# Fitting a nanobody to a bacterial plasmid stabilization protein

How do you cover a greasy patch that is ringed with charges? This site on a bacterial plasmid stabilization protein offers isoleucines and leucines on helices and a neighboring strand, with glutamates and lysines close by. A binder has to bury hydrocarbon without stranding a charged group away from water.

The target: MYKILIKKSAEKDIDGINEPYLSAIINDIESLKENPRNINVKKLVNKSNEYRLRVGDYRVLFFIEEEEKVIKISRVIHRKDAYK

The starting nanobody: EVQLVESGGGTVQPGGSLRLSCEVSGTLNGYYIMGWDRQAPGKQRELVATITSRGFLTYADSVKGRFAISRDKDKNTVYLEMNNLKPEDTAVYYCDVKLLDRRTRELPDSWGQGTQVTVSS

The predicted pose of the binder on its target:
């Protein structure tokens, strides 16, 4: 199983998110411990070791440190803000 | 760091009621989701109900209208009130917590050892 670490940038993003979206996001992040490459996950093109988890209108950006079995959550952003 | 102890399981006839309790020890230092999962023999574990640190509730469709989750903040205890129980509700019920720990910025989870609920005529 993978260990989840929330980077400070993602913690700040999370502080601005309300229910019901927050609980859905946390639940889906939790599921990455067992399968970090599930149907809602895509590897980001032209980026080393970066992935995106889709949770409704939100995108969870993360890195996988495979040797240490660690997932680092870097951002949690609304899809409308993804191009800013 | 957080430990969970379930109680209140048992055997009841169809249409009966049970109340499960989950006592939480330790500090819930951050946003959390607490709830109940269940697993019947030979089946996958399924979500039953959750309550968040902000009071938001969720229920699986199969139990909506029959089960009620609640929390006693003073006792750090979460309850699952189960009414109109059916044979398909027979399972081991697990209390769990997902904690976004503000000190470590980890997402640890903890599970109880489970309590058996049996609904049979």
């Amino acid at each position: 199983m993978y260990k989840i670490l929330i980077k400070k940038s993602a913690e700040k993003d999370i502080d601005g998110i309300n229910e019901p979206y927050l609980s859905a996001i946390i639940n889906d992040i939790e599921s990455l411990k067992e399968n970090p490459r599930n149907i809602n996950v895509k590897k980001l093109v032209n980026k080393s070791n970066e992935y995106r988890l889709r949770v409704g209108d939100y995108r969870v950006l993360f890195f996988i440190e495979e040797e240490e079995k660690v997932i680092k959550i870097s951002r949690v952003i609304h899809r409308k803000d993804a191009y800013k | 760091e957080v430990q969970l102890v379930e109680s209140g399981g048992g055997t009841v006839q169809p249409g009966g009621s049970l109340r499960l309790s989950c006592e939480v020890s330790g500090t819930l230092n951050g946003y959390y989701i607490m709830g109940w999962d269940r697993q019947a023999p030979g089946k996958q574990r399924e979500l039953v109900a959750t309550i968040t640190s902000r009071g938001f509730l969720t229920y699986a469709d199969s139990v909506k209208g029959r089960f009620a989750i609640s929390r006693d903040k003073d006792k750090n205890t979460v309850y699952l009130e189960m009414n109109n129980l059916k044979p398909e509700d027979t399972a081991v019920y697990y209390c769990d917590v997902k904690l976004l720990d503000r000190r470590t910025r980890e997402l640890p989870d903890s599970w109880g050892q489970g309590t058996q609920v049996t609904v049979s005529s």

Residues are numbered sequentially along each chain, without an antibody numbering scheme. All structures and binding effects here come from computation, not experiment.

The binder's CDR1 and CDR2 loops gather around target E19, while CDR3 reaches from the strand at target I4 and I6 to the helix carrying E30. A script picks the swaps, and each round builds on the running best.

## Round 1: R105K

Binder R105, in CDR3, pairs backbone to backbone with target I6, makes a further hydrogen bond to that backbone, and lies against I6, K8 and E11. In this model, R105K appears to leave the binder worse at binding the target.

Lysine keeps the backbone pairing and forms a salt bridge with E11, but loses the further bond and the packing against I6 and K8. An exposed salt bridge may be poor compensation, though that is only a guess. R105 stays.

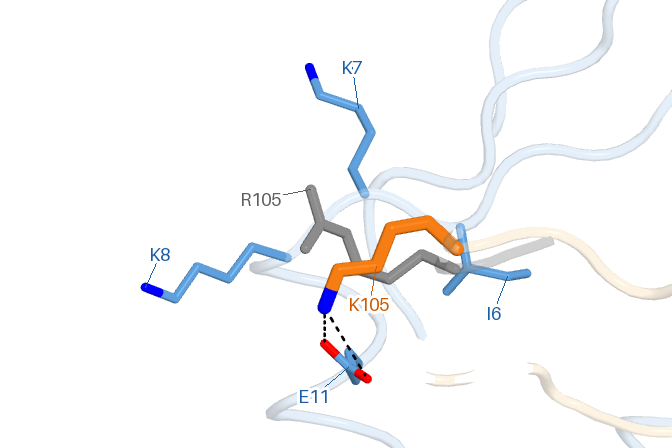
R105K near target I6, K8 and E11, with the old side chain gray, the new one orange and target residues blue. Dashes in these pictures mark polar contacts in a single prediction; some don't hold up in repeat predictions, and the text doesn't count them.

## Round 2: K98I

Binder K98, in CDR3, rests against target E30 without forming a salt bridge. With K98I, the binder is predicted to hold the target more tightly, and it becomes the running best.

Isoleucine touches the same glutamate. It may supply that contact without the cost of partly burying a charge, but the contacts offer no clear explanation.

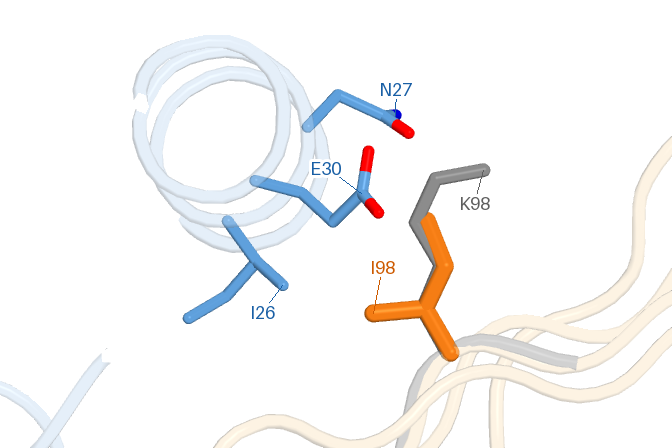
K98I beside target I26, N27 and E30.

## Round 3: T52H

Binder T52, in CDR2, touches target E19 and hydrogen-bonds to it. Predicted affinity for the T52H variant drops sharply.

The model finds no convincing way to dock it. A ring is probably too bulky for the spot where threonine's small hydroxyl meets E19. T52 stays.

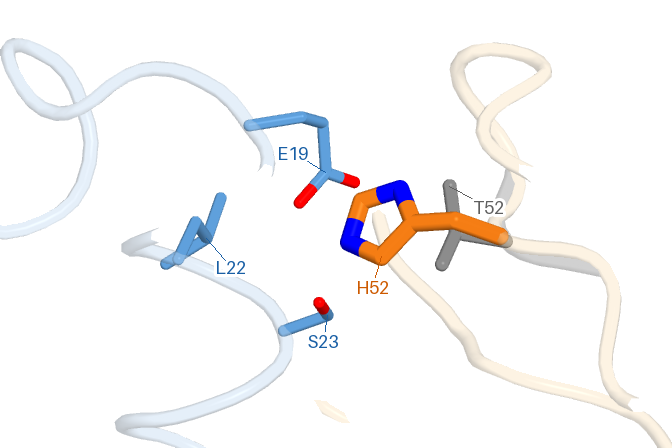
T52H laid onto the earlier design's pose, near target E19, L22 and S23.

## Round 4: Y31L + R102S + D109R

Binder Y31, in CDR1, lies against target E19, L22 and I26 and hydrogen-bonds to E19 and the S23 backbone. In CDR3, R102 forms salt bridges with target E11 and D15, while D109 bridges to K33 and sits near the like-charged E30. Modelled engagement of the target weakens with these swaps, and they are dropped.

R109 gains a salt bridge with E30, but S102 only grazes E11. L31 keeps just the L22 and I26 contacts, and binder T52 and R54 slip off E19. The polar losses may outweigh the gain, though no single swap can be blamed.

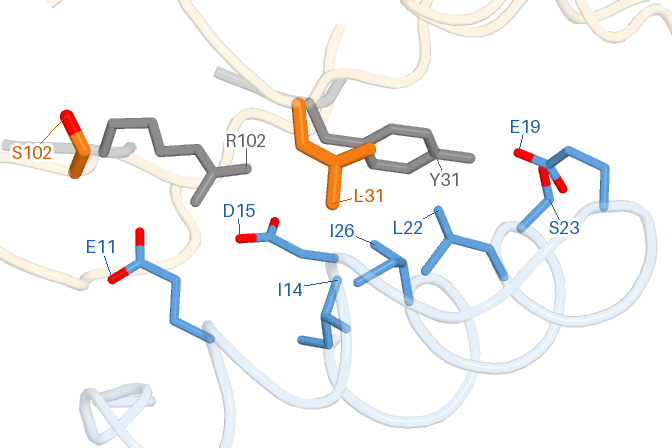
Y31L and R102S with target E11, D15, E19, L22 and I26.

## Round 5: Y31K

Binder Y31 spans target E19 and the hydrophobic pair L22 and I26. In this model, Y31K appears to leave the binder far worse at binding.

No reliable pose emerges. Lysine could in principle pair with E19, but a flexible, charged chain is probably a poor cover for the greasy surface beside it. Y31 stays.

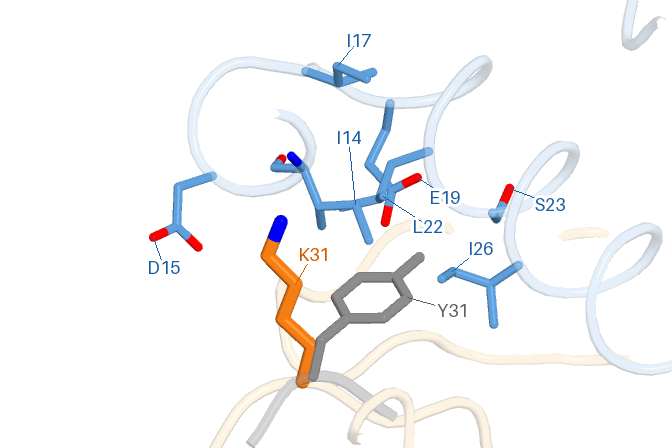
Y31K laid onto the earlier design's pose, near target E19, L22, S23 and I26.

## Round 6: I98V + R102E + L107M

Binder I98 touches target E30, and R102 pairs with E11 and D15. L107, also in CDR3, nestles among target I4, I29 and E30, with a backbone hydrogen bond to K33. This variant is predicted to bind much more loosely and is set aside.

The pose shifts. V98 still meets E30, but neither E102 nor M107 keeps a lasting hold. Placing an acid by the target's acids could be disruptive, although its effect cannot be separated from the others.

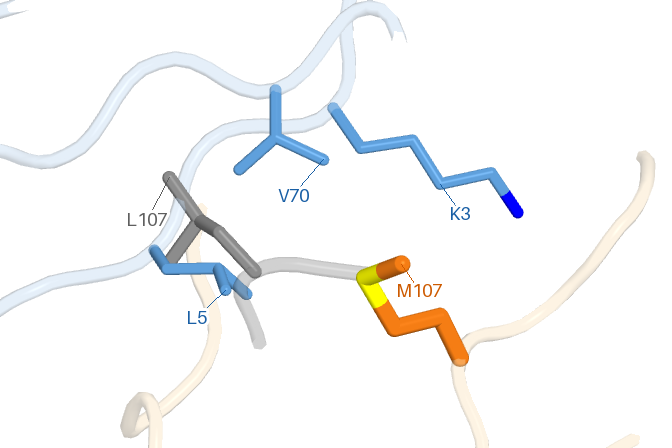
L107M, with the old binder laid onto the new pose, near target K3, L5 and V70.

## Round 7: P108L

Binder P108, in CDR3, only brushes target K33. Predicted affinity for the P108L variant goes up, making it the running best.

Leucine brushes K33 just as lightly, so contacts do not explain the gain. Removing proline's backbone constraint may help the loop settle.

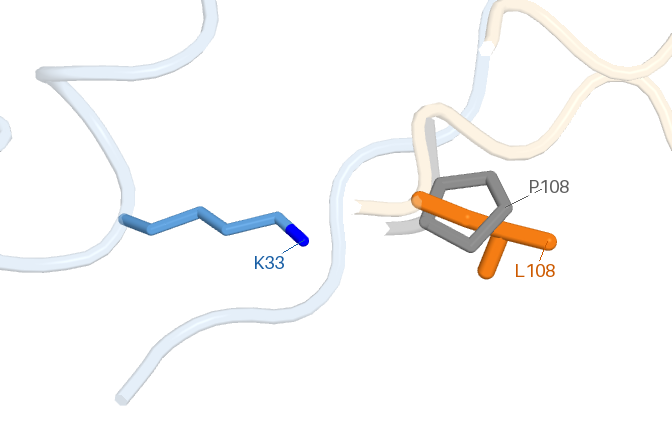
P108L next to target K33.

## Round 8: L107H

Binder L107 sits among target I4, I29 and E30, and its backbone bonds to I4 and K33. Computed engagement of the target falls steeply with L107H.

Histidine keeps those contacts and even adds hydrogen bonds to E30 and the I26 backbone. The likely trouble is that these do not repay the cost of burying a polar ring among isoleucines. L107 stays.

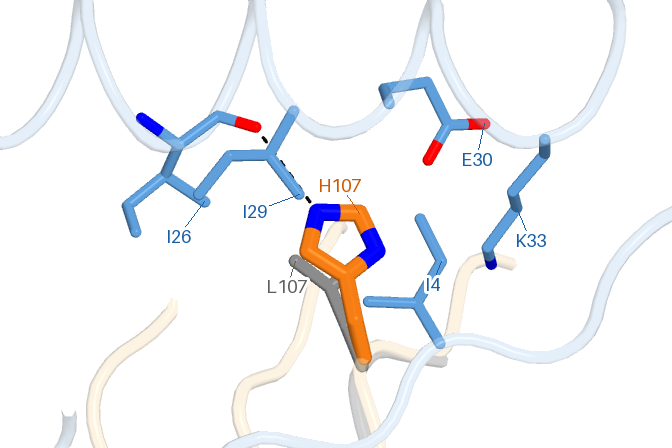
L107H among target I4, I26, I29, E30 and K33.

## Round 9: E106R + L107Y + L108V

In CDR3, binder E106 lies along target K3 and L5, L107 fills the hollow by I4 and I29, and L108 skims K33. In this model, the combination appears to leave the binder worse at binding, so it is discarded.

R106 touches only L5, and V108 drifts off the target. Y107 reaches I6 and I26 but loses the backbone bond to K33, while binder Y31 and R105 each give up a hydrogen bond. The larger ring may be nudging the interface, though it is not tested alone here.

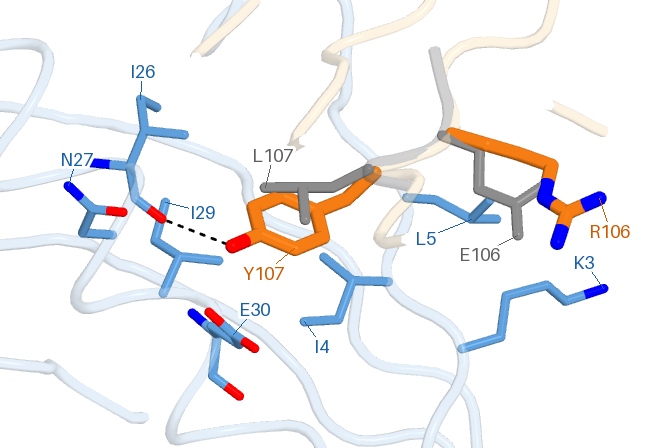
L107Y and E106R with target K3, I4, L5, I26, I29 and E30.

## Round 10: Y31W + I33L + I98N

Binder Y31 bonds to target E19 and the S23 backbone, its CDR1 neighbor I33 covers S23 and I26, and I98 meets E30. With these swaps, binding is predicted to be far looser, and none is kept.

W31 retains the E19 bond but not the one to S23. L33 loses I26, and N98 hardly reaches N27 and E30. Several small losses along this helix plausibly add up.

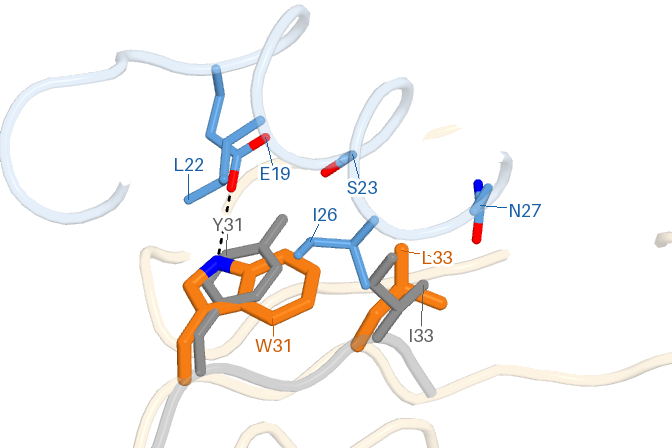
Y31W and I33L against target E19, L22, S23 and I26.

## Round 11: R105T

Binder R105 pairs with the target I6 backbone and stretches across K8 and E11. Predicted affinity for the R105T variant stays about the same, and the running best is unchanged.

Threonine keeps only the backbone pairing, which suggests that arginine's side chain is dispensable. Lysine's lost contacts therefore cannot by themselves explain round 1.

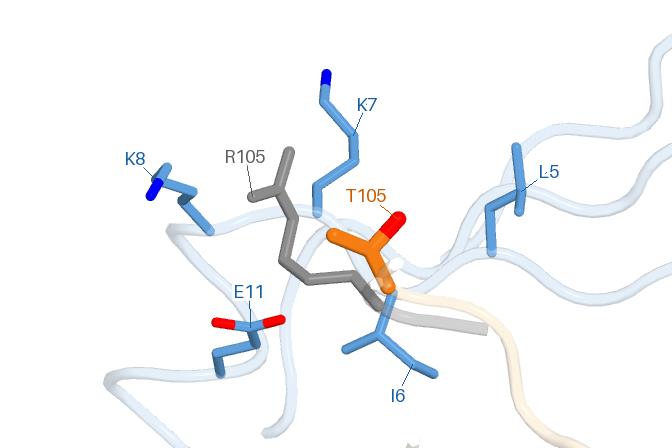
R105T beside target L5, I6, K8 and E11.

## Round 12: Y31H

Binder Y31 covers target L22 and I26 while bonding to E19 and S23. Modelled engagement of the target holds roughly steady with Y31H, so tyrosine stays.

Histidine finds a different arrangement, touching I14 and L22 and hydrogen-bonding to D15. A ring with a polar group can apparently serve here in more than one way.

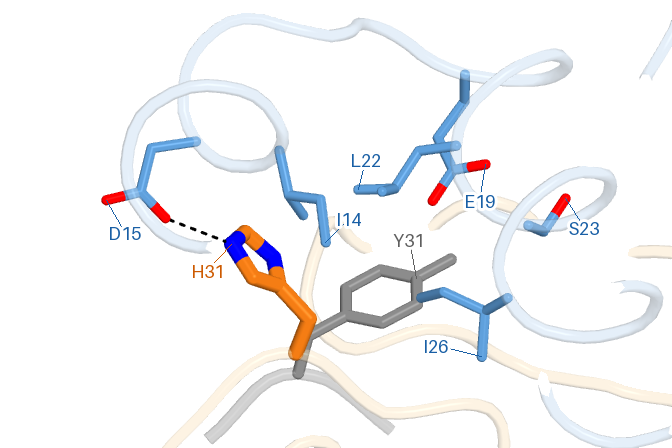
Y31H among target I14, D15, E19, L22 and I26.

## Round 13: L108V

Binder L108 makes glancing contact with target K33. In this model, L108V appears to leave binding no better or worse, and L108 stays.

Valine is equally peripheral. That fits the idea that losing proline matters more than the exact replacement.

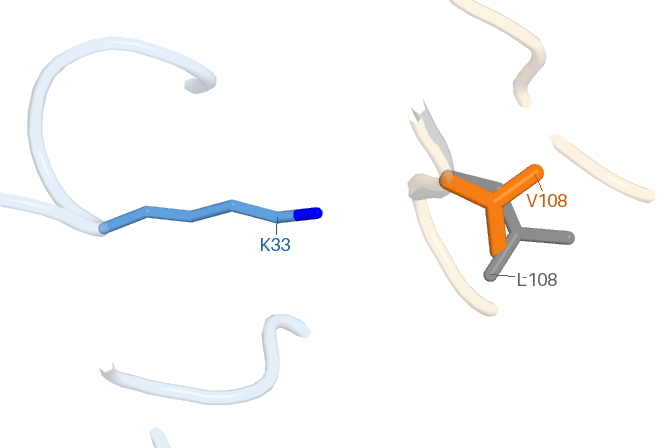
L108V next to target K33.

## Round 14: M34A + I98K + D109T

Binder M34, in CDR1, has no persistent contact with the target. I98 touches target E30, and D109 bridges to K33 while crowding E30 with a like charge. This variant is predicted to bind more tightly and becomes the running best.

T109 hydrogen-bonds to both E30 and K33, the restored K98 bonds to N27, and A34 stays off the target. Binder L100 and L107 now reach I26, while R102 loses its salt bridges. Relieving the repulsion at E30 is a plausible benefit, but the swaps share the credit. Lysine's return suggests that the preference at 98 may depend on its neighbors.

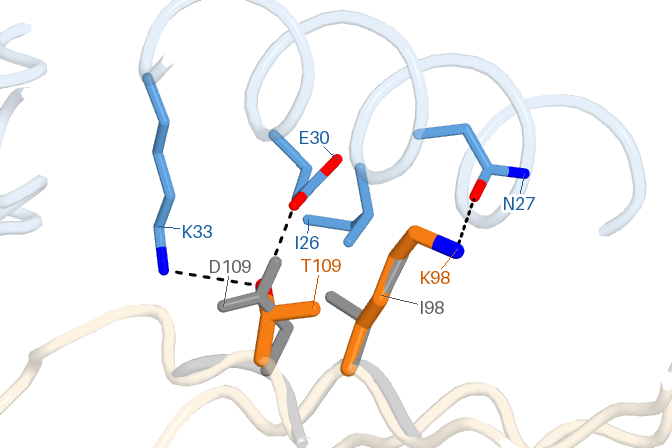
D109T and I98K with target I26, N27, E30 and K33.

## Round 15: Y31F

Binder Y31 combines ring contacts with hydrogen bonds to target E19 and the S23 backbone. Predicted affinity for the Y31F variant goes down, so Y31 stays.

Phenylalanine still covers L22 and I26, but both bonds vanish, and binder T52 and R54 let go of E19. Since only a hydroxyl is removed, that group seems to help organize the cluster around E19.

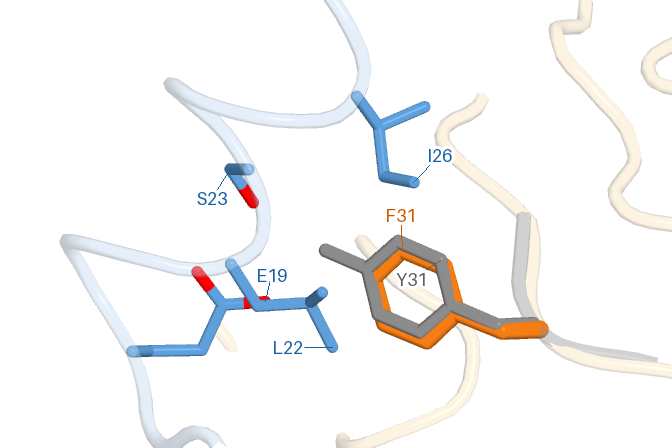
Y31F by target E19, L22, S23 and I26.

## Round 16: R105H

Binder R105 pairs with target I6 and lies against E11 and the like-charged K8. Computed engagement is essentially unchanged with R105H, and the running best stands.

Histidine preserves the backbone pairing and hydrogen-bonds to E11, while binder R102 regains its bridge to D15. The position again looks fairly tolerant, with lysine an unexplained exception.

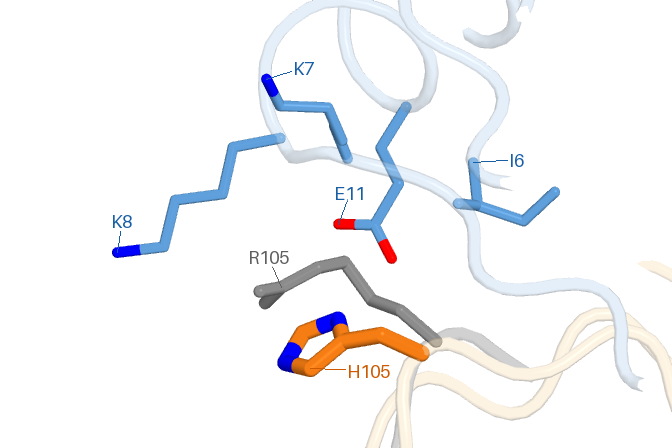
R105H near target I6, K8 and E11.

## Round 17: Y31P + L100R + T104L

Binder Y31 holds target E19, L22, S23 and I26. In CDR3, L100 covers target I6, I14 and I26, and T104 just skims L5. In this model, these swaps appear to leave the binder worse at binding, and they are dropped.

P31 falls away from the target, and binder T52 loses E19. R100 keeps leucine's contacts and adds a salt bridge with E11, while L104 remains marginal. Losing tyrosine is a likely contributor, so this says little about arginine alone.

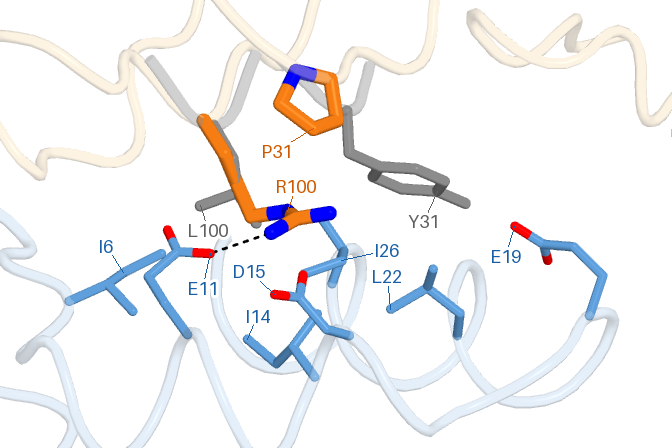
L100R and Y31P with target I6, E11, I14, E19, L22 and I26.

## Round 18: I33S

Binder I33 leans against target S23 and I26. With I33S, the predicted grip on the target loosens, so I33 stays.

Serine makes no lasting contact, and binder L107 also loses I26. A small polar side chain probably leaves this hydrophobic spot poorly covered.

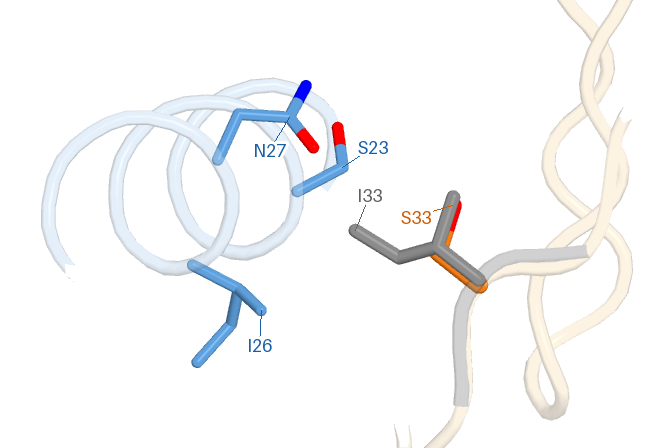
I33S opposite target S23, I26 and N27.

## Round 19: L107Y

Binder L107 fits among target I4, I26, I29 and E30, with backbone bonds to I4 and K33. Predicted affinity for the L107Y variant falls, and leucine is kept.

Tyrosine hydrogen-bonds to E30 but loses I26 and the bond to K33, while binder T109 parts from E30. As with histidine, a ring bearing a polar group seems ill suited to this hollow.

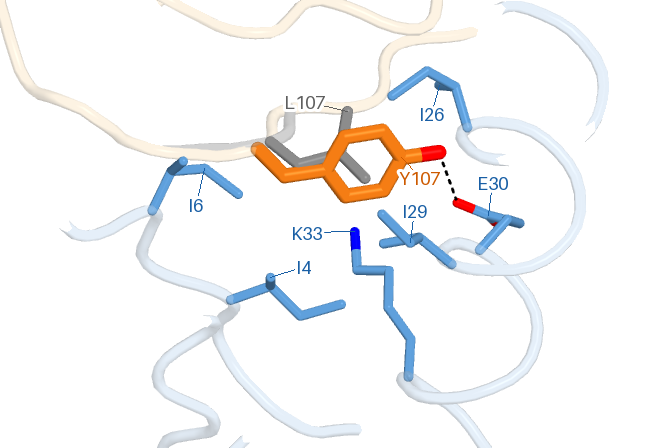
L107Y among target I4, I6, I26, I29, E30 and K33.

## The resulting design

The best design overall is the one from round 14: EVQLVESGGGTVQPGGSLRLSCEVSGTLNGYYIAGWDRQAPGKQRELVATITSRGFLTYADSVKGRFAISRDKDKNTVYLEMNNLKPEDTAVYYCDVKLLDRRTRELLTSWGQGTQVTVSS

It differs from the start by M34A + P108L + D109T, with position 98 back at lysine. It is predicted to bind far better than the start, and its interface is modelled with confidence.

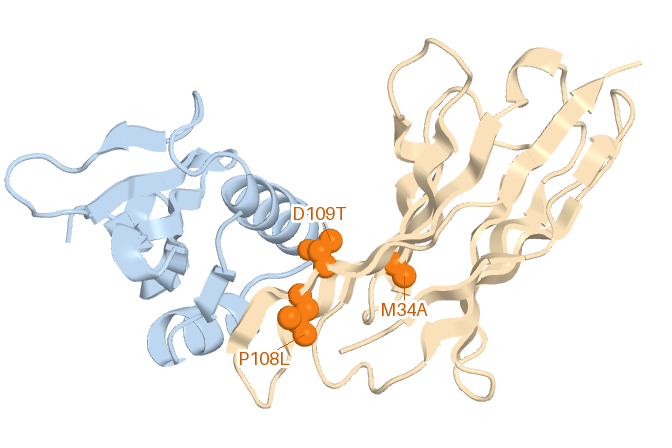
The whole final complex, with the target pale blue, the binder pale orange and the side chains that differ from the start as orange spheres.

## What this target wants

Around target E19, the predictions favor a ring with a hydrogen-bonding group at binder 31, either tyrosine or histidine, and the small threonine at 52. Binder R54 and F56 complete that cluster but were never varied.

Over the isoleucine-rich patch, they favor aliphatic side chains, particularly isoleucine at binder 33 and leucine at 107. L100 also covers it, though it was never swapped alone. Binder 105 and 107 pair their backbones with the target strand, and 105 accepts arginine, threonine or histidine.

Near target E30 and K33, the best predicted design uses a neutral threonine at binder 109 alongside K98, a pairing tested only together with A34. Leucine or valine is favored over proline at 108.

The predictions argue against lysine at binder 31 or 105, removing the hydroxyl from Y31, a bulky ring at 52, serine at 33 and polar rings at 107. An extra hydrogen bond or salt bridge is no guarantee of better predicted binding, especially when it comes at the expense of a snug hydrophobic fit.